A minibinder against a Bacillales ABC transporter

A phenylalanine near the end of a strand marked one side of the binding site on this ABC transporter from Bacillales, its ring lying against two helices of a 63-residue minibinder. Nothing here was measured: the structures were predicted, and each effect on binding was a computed judgement of the interface.

Target sequence, possibly a single domain of the transporter: MNPAARNQMRREVQVIFQHPSSSLNPCWPVSKIITEPLKNRSQEALPPFLREVSHSEKAMAGRLLEMVGLHPSLIDRVPRQLSGGQQQRVAIARAVSVQPALIICDEPTASLDLSVQSQILQLLKHLQEQCQISYLFISHRLETVYWISDRILTFHEGRLADSFPCGELWDADRHAATLQLIESCR

Starting binder sequence: MKKSRREKVEEILSELAEVLSDSKDALEEIKAEIKDNEPDGSMVGTDETLKAIVQSISALLKS

In silico complex, binder last:
Amino acid sequence: MNPAARNQMRREVQVIFQHPSSSLNPCWPVSKIITEPLKNRSQEALPPFLREVSHSEKAMAGRLLEMVGLHPSLIDRVPRQLSGGQQQRVAIARAVSVQPALIICDEPTASLDLSVQSQILQLLKHLQEQCQISYLFISHRLETVYWISDRILTFHEGRLADSFPCGELWDADRHAATLQLIESCR
Amino acid sequence: MKKSRREKVEEILSELAEVLSDSKDALEEIKAEIKDNEPDGSMVGTDETLKAIVQSISALLKS
């Protein structure tokens, strides 16, 4: 993939990782972390939710923090000054900042306690509706998969084993790998 | 007409499948599911295959 194609792909695909502390630059303030994907974009290419605040990085960062339920006063904090849940909300703000077509979420709540997991999943669902972003979640937690996803895909040995709407999770006609997943959630 | 969200995601998966040869089959299968079933914005996978794909995508985008 040539460099220009890679740069365009970076604007259309974003990734949210299981451990936000490992994906956030520890030396950067929140404002720089969450606006970094916007680098080299013209004002005309900015998402609608940033156009009124496009005159400054801190104004854009404040808007993005509000979208993920964090107070704008956090823009000067570094990751170590944030809770795990706040760090994950910062990672989400960074991913949403360019309004990508696809966000890949690699177990985005697995390192969080259960009450924080629910808050993060609700935030992701809300942002999907507000920003019309597609998600590909990777999760072994079926209760996560069930209520947030439209369609469940299971793979076995590199190939698609089952594909079904989330409401059909308990159907009897499933691949053995899918049945093992269902069994592990009981 | 602007491309739909679904069409954009299909193009993304096609481009990734061309570059990530070890993941091509899985990416094409995900793309086919989007095309055939028109999911309304979220899908979830549960396997080591998808984790490997994410790592490959992340490495590709960082270089």
């Amino acid at each position: 993939m040539n460099p220009a194609a890679r740069n365009q792909m970076r604007r259309e695909v974003q990734v949210i990782f299981q451990h936000p502390s490992s994906s956030l630059n520890p030396c950067w303030p929140v404002s720089k972390i969450i606006t970094e994907p916007l680098k080299n974009r013209s004002q005309e290419a900015l998402p609608p939710f940033l156009r009124e605040v496009s005159h400054s990085e801190k104004a854009m960062a404040g808007r993005l923090l509000e979208m993920v339920g964090l107070h704008p006063s956090l823009i000067d904090r570094v990751p170590r000054q944030l809770s795990g849940g706040q760090q994950q909300r910062v990672a989400i703000a960074r991913a949403v900042s360019v309004q990508p077509a696809l966000i890949i979420c690699d177990e985005p709540t697995a390192s969080l306690d259960l009450s924080v997991q629910s808050q993060i999943l609700q935030l992701l669902k809300h942002l999907q509706e507000q920003c019309q972003i597609s998600y590909l979640f990777i999760s072994h937690r079926l209760e996560t998969v069930y209520w947030i996803s439209d369609r469940i895909l299971t793979f076995h040995e590199g190939r698609l084993a089952d594909s079904f709407p989330c409401g059909e999770l308990w159907d009897a006609d499933r691949h053995a790998a899918t049945l093992q997943l269902i069994e592990s959630c009981r | 007409m602007k491309k739909s969200r679904r069409e954009k995601v299909e193009e993304i998966l096609s481009e990734l499948a061309e570059v990530l040869s070890d993941s091509k089959d899985a990416l094409e299968e995900i793309k086919a599911e989007i095309k055939d079933n028109e999911p309304d914005g979220s899908m979830v996978g549960t396997d080591e295959t998808l984790k490997a794909i994410v790592q490959s995508i992340s490495a590709l985008l960082k270089s």

The binder had three helices and a short strand, residues 41 to 44, which paired with target strands around Y135 and R151. Helices 2 and 3 met the phenylalanine, target F155, while helix 1 and the end of helix 3 met target M9. Each step edited the parent sequence, the best binder up to that point.

The first step, I57T/L61V, made the modelled interaction much weaker. Binder I57 had rested on target I104, and binder L61 on target M9 and R10. The variant could not be placed reliably, but both replacements were smaller and branched near the backbone, which may have cost nonpolar contact and helix stability.

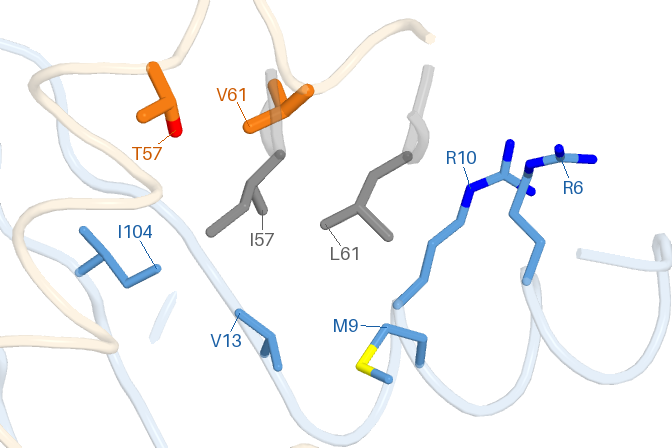
I57T/L61V laid onto the parent's pose near target M9, R10 and I104, with old side chains gray, new ones orange and target residues blue. Only one of the repeated predictions is pictured each time, with dashes for its possible hydrogen bonds; the text counts only contacts that most of the models share.

K51E/L61K was predicted to be severely damaging. Binder K51 had formed salt bridges with target D106 and E107, so glutamate there would face like charges, while lysine at 61 would bring a charge beside target M9. With no dependable pose, neither explanation could be checked.

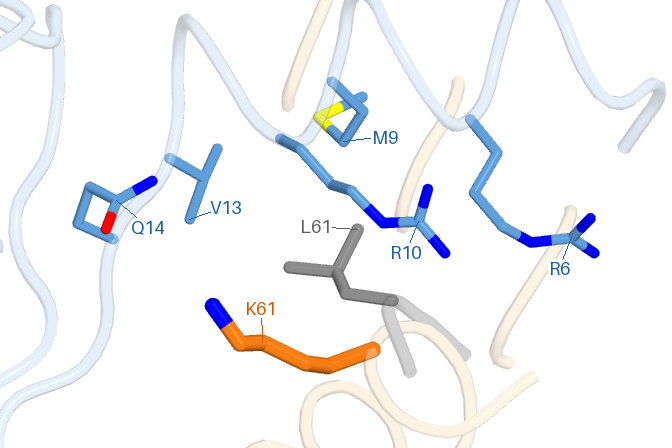
L61K laid onto the parent's pose beside target R6, M9 and R10.

D25E/S63E was predicted to be tolerated, with no advantage, and was not kept. Both positions stayed at the margin, 25 grazing target R159 and 63 grazing target R10. The glutamates made no salt bridge with these arginines, which probably explains their indifference.

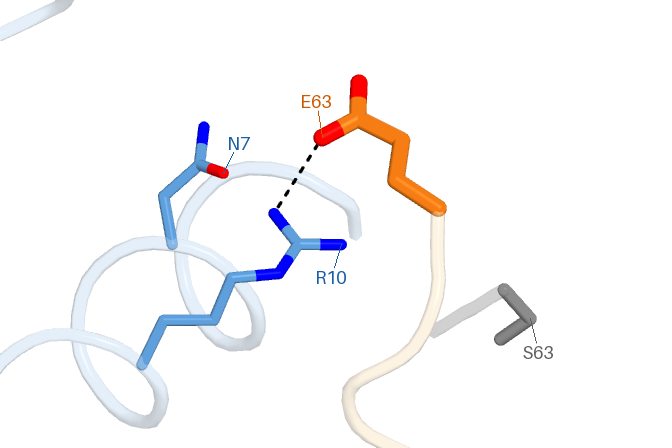
S63E near target N7 and R10, with the old binder laid onto the new pose.

G41Y/S42R/K51P left the modelled interaction about the same, and the parent sequence stood. The strand lost its hydrogen bonds to target D150 but kept backbone pairing with target Y135 and R151. Proline gave up the salt bridges of binder K51 while still touching target I138. Those bridges appeared dispensable, at least in this combination.

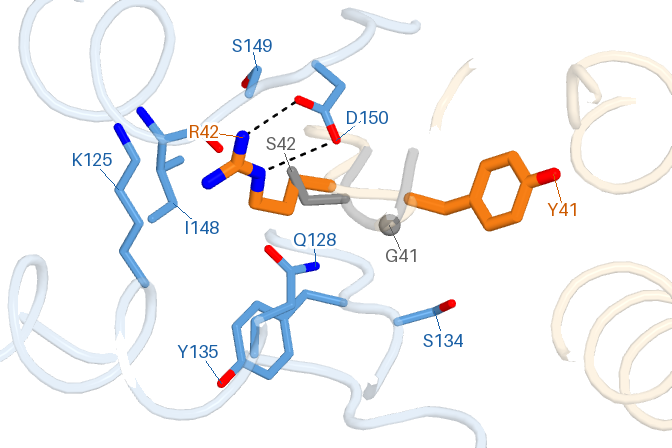
G41Y/S42R among target Q128, Y135 and D150.

The predicted effect of E29P/T49I/L61K was strongly negative. The edits removed the side chains behind a salt bridge to target R159, a hydrogen bond to the backbone of target G158, and contact with target M9 and R10. Proline may also have disturbed helix 2. No reliable pose emerged, so the blame could not be divided.

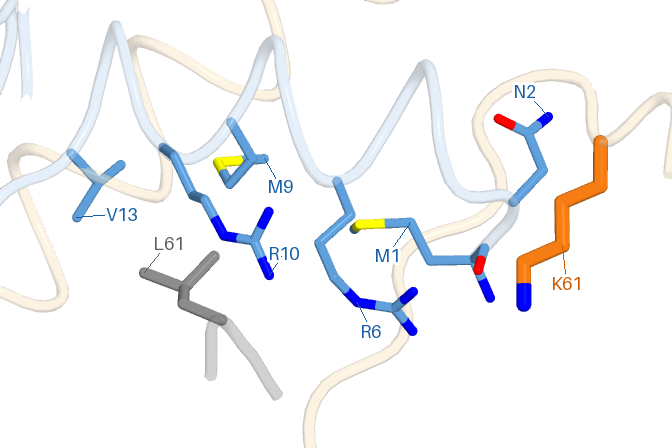
L61K superposed on the parent's pose near target M1, M9 and R10.

With L60N/K62L, the modelled interaction got weaker. Binder L60 had leaned on target M1 and bonded through its backbone to target R6, whereas asparagine held no lasting contact. The new leucine at 62 reached target R10 and V15, but binder I57 left target I104. Moving the leucine along the helix seemed a poor exchange.

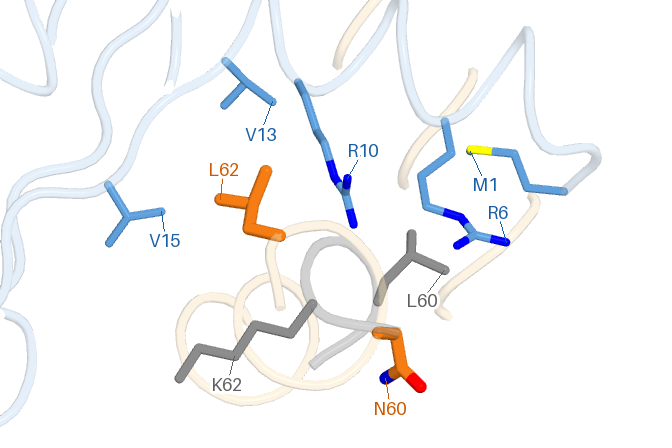
L60N/K62L with target M1, R6, R10 and V15.

S42D/L61N was predicted to be highly damaging, and its placement was uncertain. Binder S42 had lain against target Y135 and F137, hydrogen bonding to the backbone of target I148 and D150. Aspartate would bring negative charge near that acidic residue, and asparagine would be a polar substitute for the leucine against target M9.

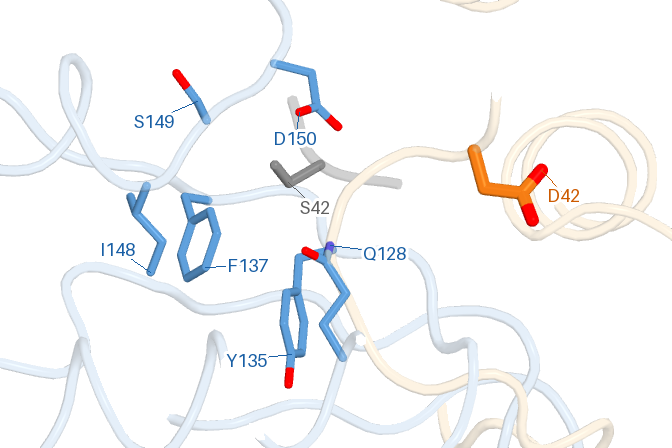
S42D laid onto the parent's pose among target Y135, F137 and D150.

E33R/N37R had a negative predicted effect. Arginine at 33 kept the hydrogen bond to target S163 but lost target L160, and position 37 lost its hold on target R151. Binder E38 gained a salt bridge to that arginine, without rescuing the design. Added positive charge plausibly suited this basic neighbour poorly.

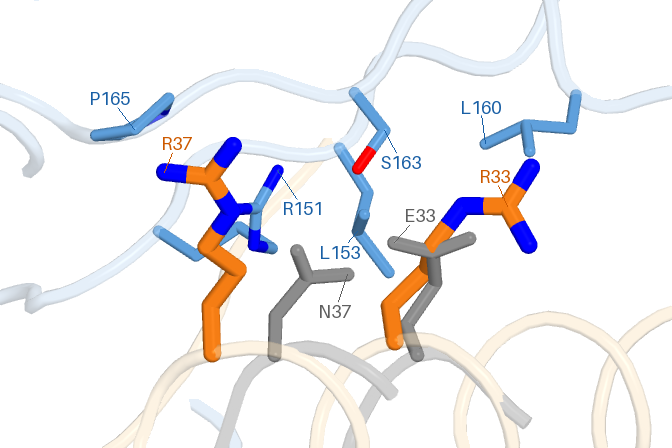
E33R/N37R beside target R151, L153, L160 and S163.

G41N/M43F/V44L made the modelled interaction stronger and became the parent sequence. The contacts suggested that the strand had slipped by one residue. Binder N41 took over much of the role of S42 and hydrogen bonded to target Q128. Binder F43 replaced V44 against target V145 and I152 and also reached target L142, while binder L44 now lay on target I138 and L153. Methionine at 43 had offered only backbone bonds, so fuller nonpolar packing was a likely benefit, though no edit was isolated.

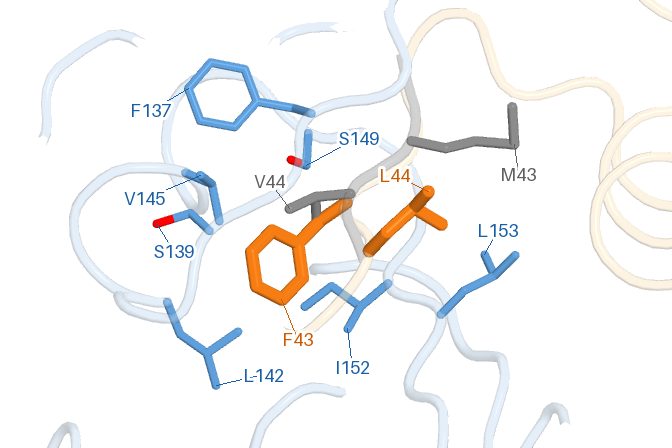
M43F/V44L among target F137, L142, V145, I152 and L153.

A26K/E29Y was predicted to be damaging. Lysine pressed on target F155 and G158, which alanine had only brushed, and tyrosine lay along target F155, R159 and L160. However, binder E29 had supplied a salt bridge to target R159 and a hydrogen bond to the backbone of target L160. The extra packing apparently did not repay their loss.

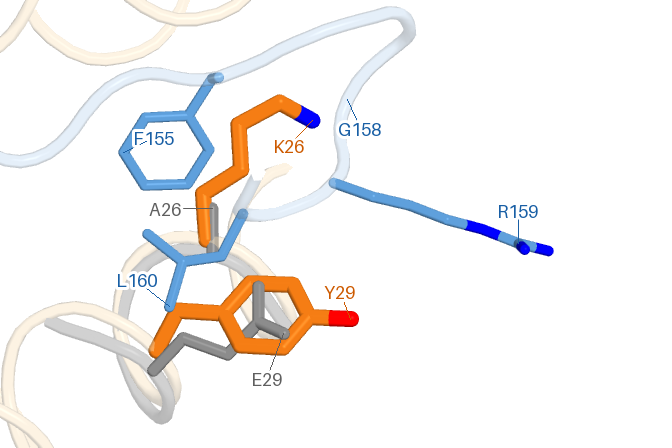
A26K/E29Y against target F155, G158, R159 and L160.

The modelled interaction weakened with E15Q/V54W. Position 15 touched target M9 as before, while position 54 moved from target D106 to I104 and I138. Tryptophan may have been too bulky there, but the contacts did not clearly explain the result.

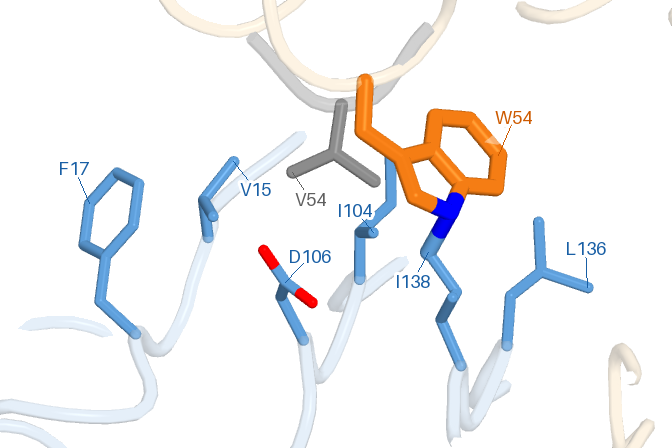
V54W near target I104, D106 and I138.

For L61V/S63Y, the predicted effect was sharply negative. Valine kept target M9 and R10 but no longer reached target V13, and tyrosine found new partners in target E36 and P37. The binder shifted, and its K51 lost both salt bridges. Either the shorter side chain or the new aromatic contact could have displaced it.

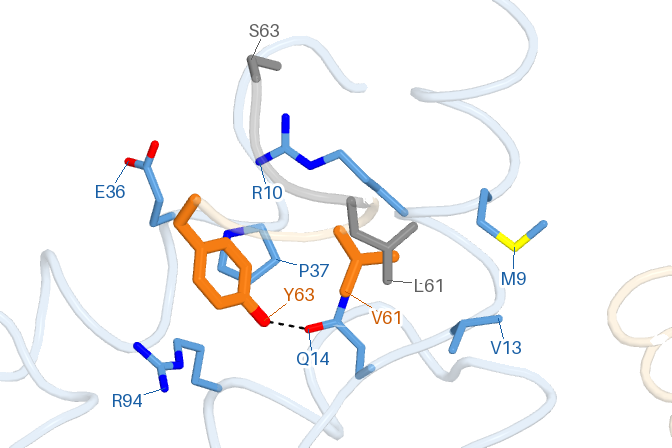
L61V/S63Y with target M9, R10, V13, E36 and P37.

S42I/V54A was predicted to be advantageous, and both edits were carried forward. In the slipped strand, serine had made only backbone bonds to target Y135 and F137. Isoleucine kept them and added contact with target L136 and L153, a natural fit for a nonpolar residue that favors strands. Alanine still touched target D106, and binder I57 gained target V15, so either edit may have helped.

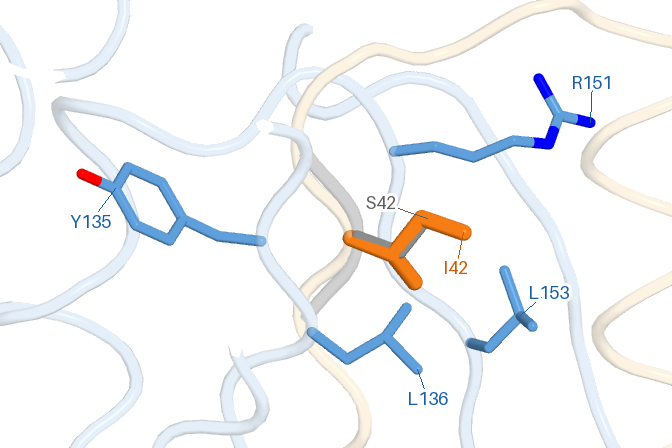
S42I beside target Y135, L136 and L153.

A54G/L61Y greatly weakened the modelled interaction. Glycine lost the contact with target D106 and may have loosened helix 3, whose K51 lost its bridge to the same residue. Tyrosine stayed on target M9 and R10 and bonded to the backbone of target M9 and V13, but gave up leucine's packing against V13.

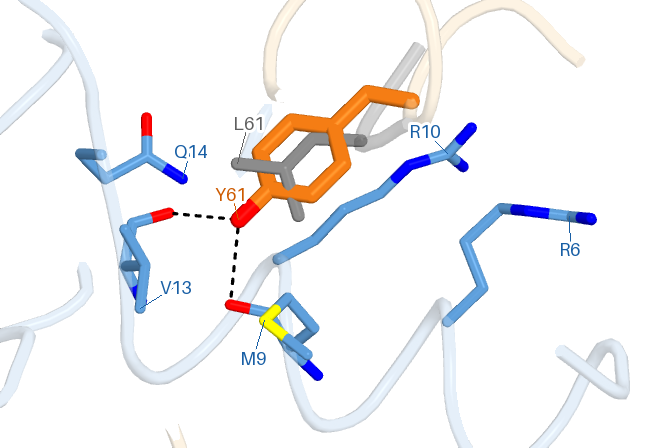
L61Y near target M9, R10 and V13.

K8R/G45N had a positive predicted effect and entered the parent sequence. Arginine retained lysine's contact with target A101 and added a salt bridge to target E12. Where glycine had only skimmed the surface, asparagine paired its backbone with target L153, touched T154 and bonded to the backbone of F155. Binder L44 also gained backbone pairing with target S139. Longer strand pairing and the new bridge were both plausible contributors.

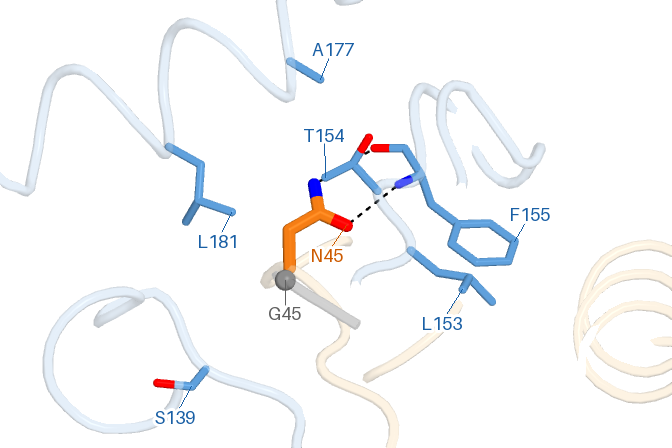
G45N alongside target S139, L153, T154 and F155.

Under V9Y/S58M, the modelled interaction became weaker. Methionine touched target F17, as serine had. Tyrosine kept target L102 but exchanged target A101 for S134, while binder R5 lost its contacts with target I133 and S134, including a hydrogen bond. The larger ring may have crowded the arginine out.

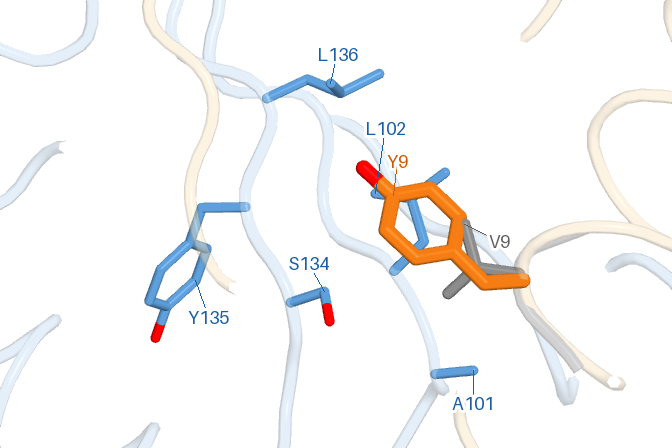
V9Y near target A101, L102 and S134.

I42G/I57A was predicted to be very damaging. Glycine lost the packing against target L136 and L153 and the backbone pairing with target F137. Alanine scarcely reached the surface where binder I57 had covered target V13 and V15. Both truncations removed nonpolar contact, and glycine probably made the strand more flexible.

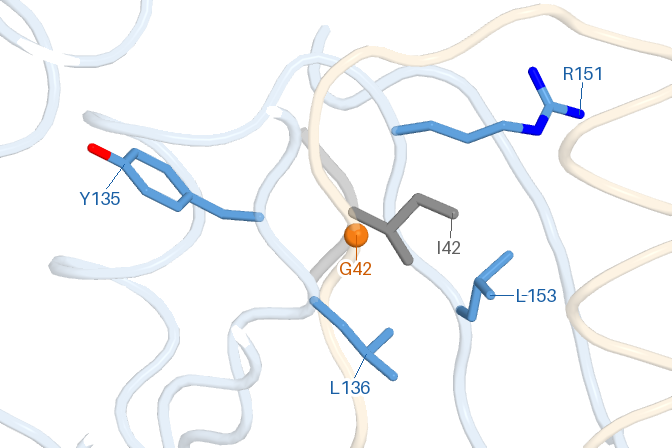
I42G beside target Y135, L136 and L153.

The best design carried K8R/G41N/S42I/M43F/V44L/G45N/V54A. Its modelled interaction was much stronger than that of the starting binder, and its interface was predicted with confidence.

Final binder sequence: MKKSRRERVEEILSELAEVLSDSKDALEEIKAEIKDNEPDNIFLNTDETLKAIAQSISALLKS

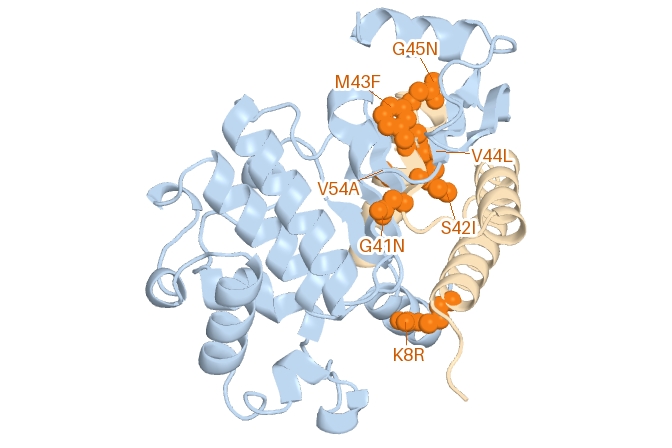
The final complex, with the target pale blue, the binder pale orange and side chains that differ from the start as orange spheres.

The predictions favored a binder whose strand paired with target backbone on both sides and carried a nonpolar centre. Binder I42 and L44 covered target L136 and L153, binder F43 reached target L142, V145 and I152, and asparagines at 41 and 45 hydrogen bonded at either end. On the helices, they favored arginine at 8 opposite target E12, glutamate at 29 opposite target R159, compact side chains at 9 and 54, and aliphatic ones at 57, 60 and 61.

Because edits always came in groups, these preferences remained inferences. The most consistent was for leucine at 61, against target M9, R10 and V13, since every variant that replaced it was predicted to bind far more weakly. The predictions also argued against glycine at 42 or 54, shortening 57, large rings at 9 or 54, and added arginines on helix 2 near target R151.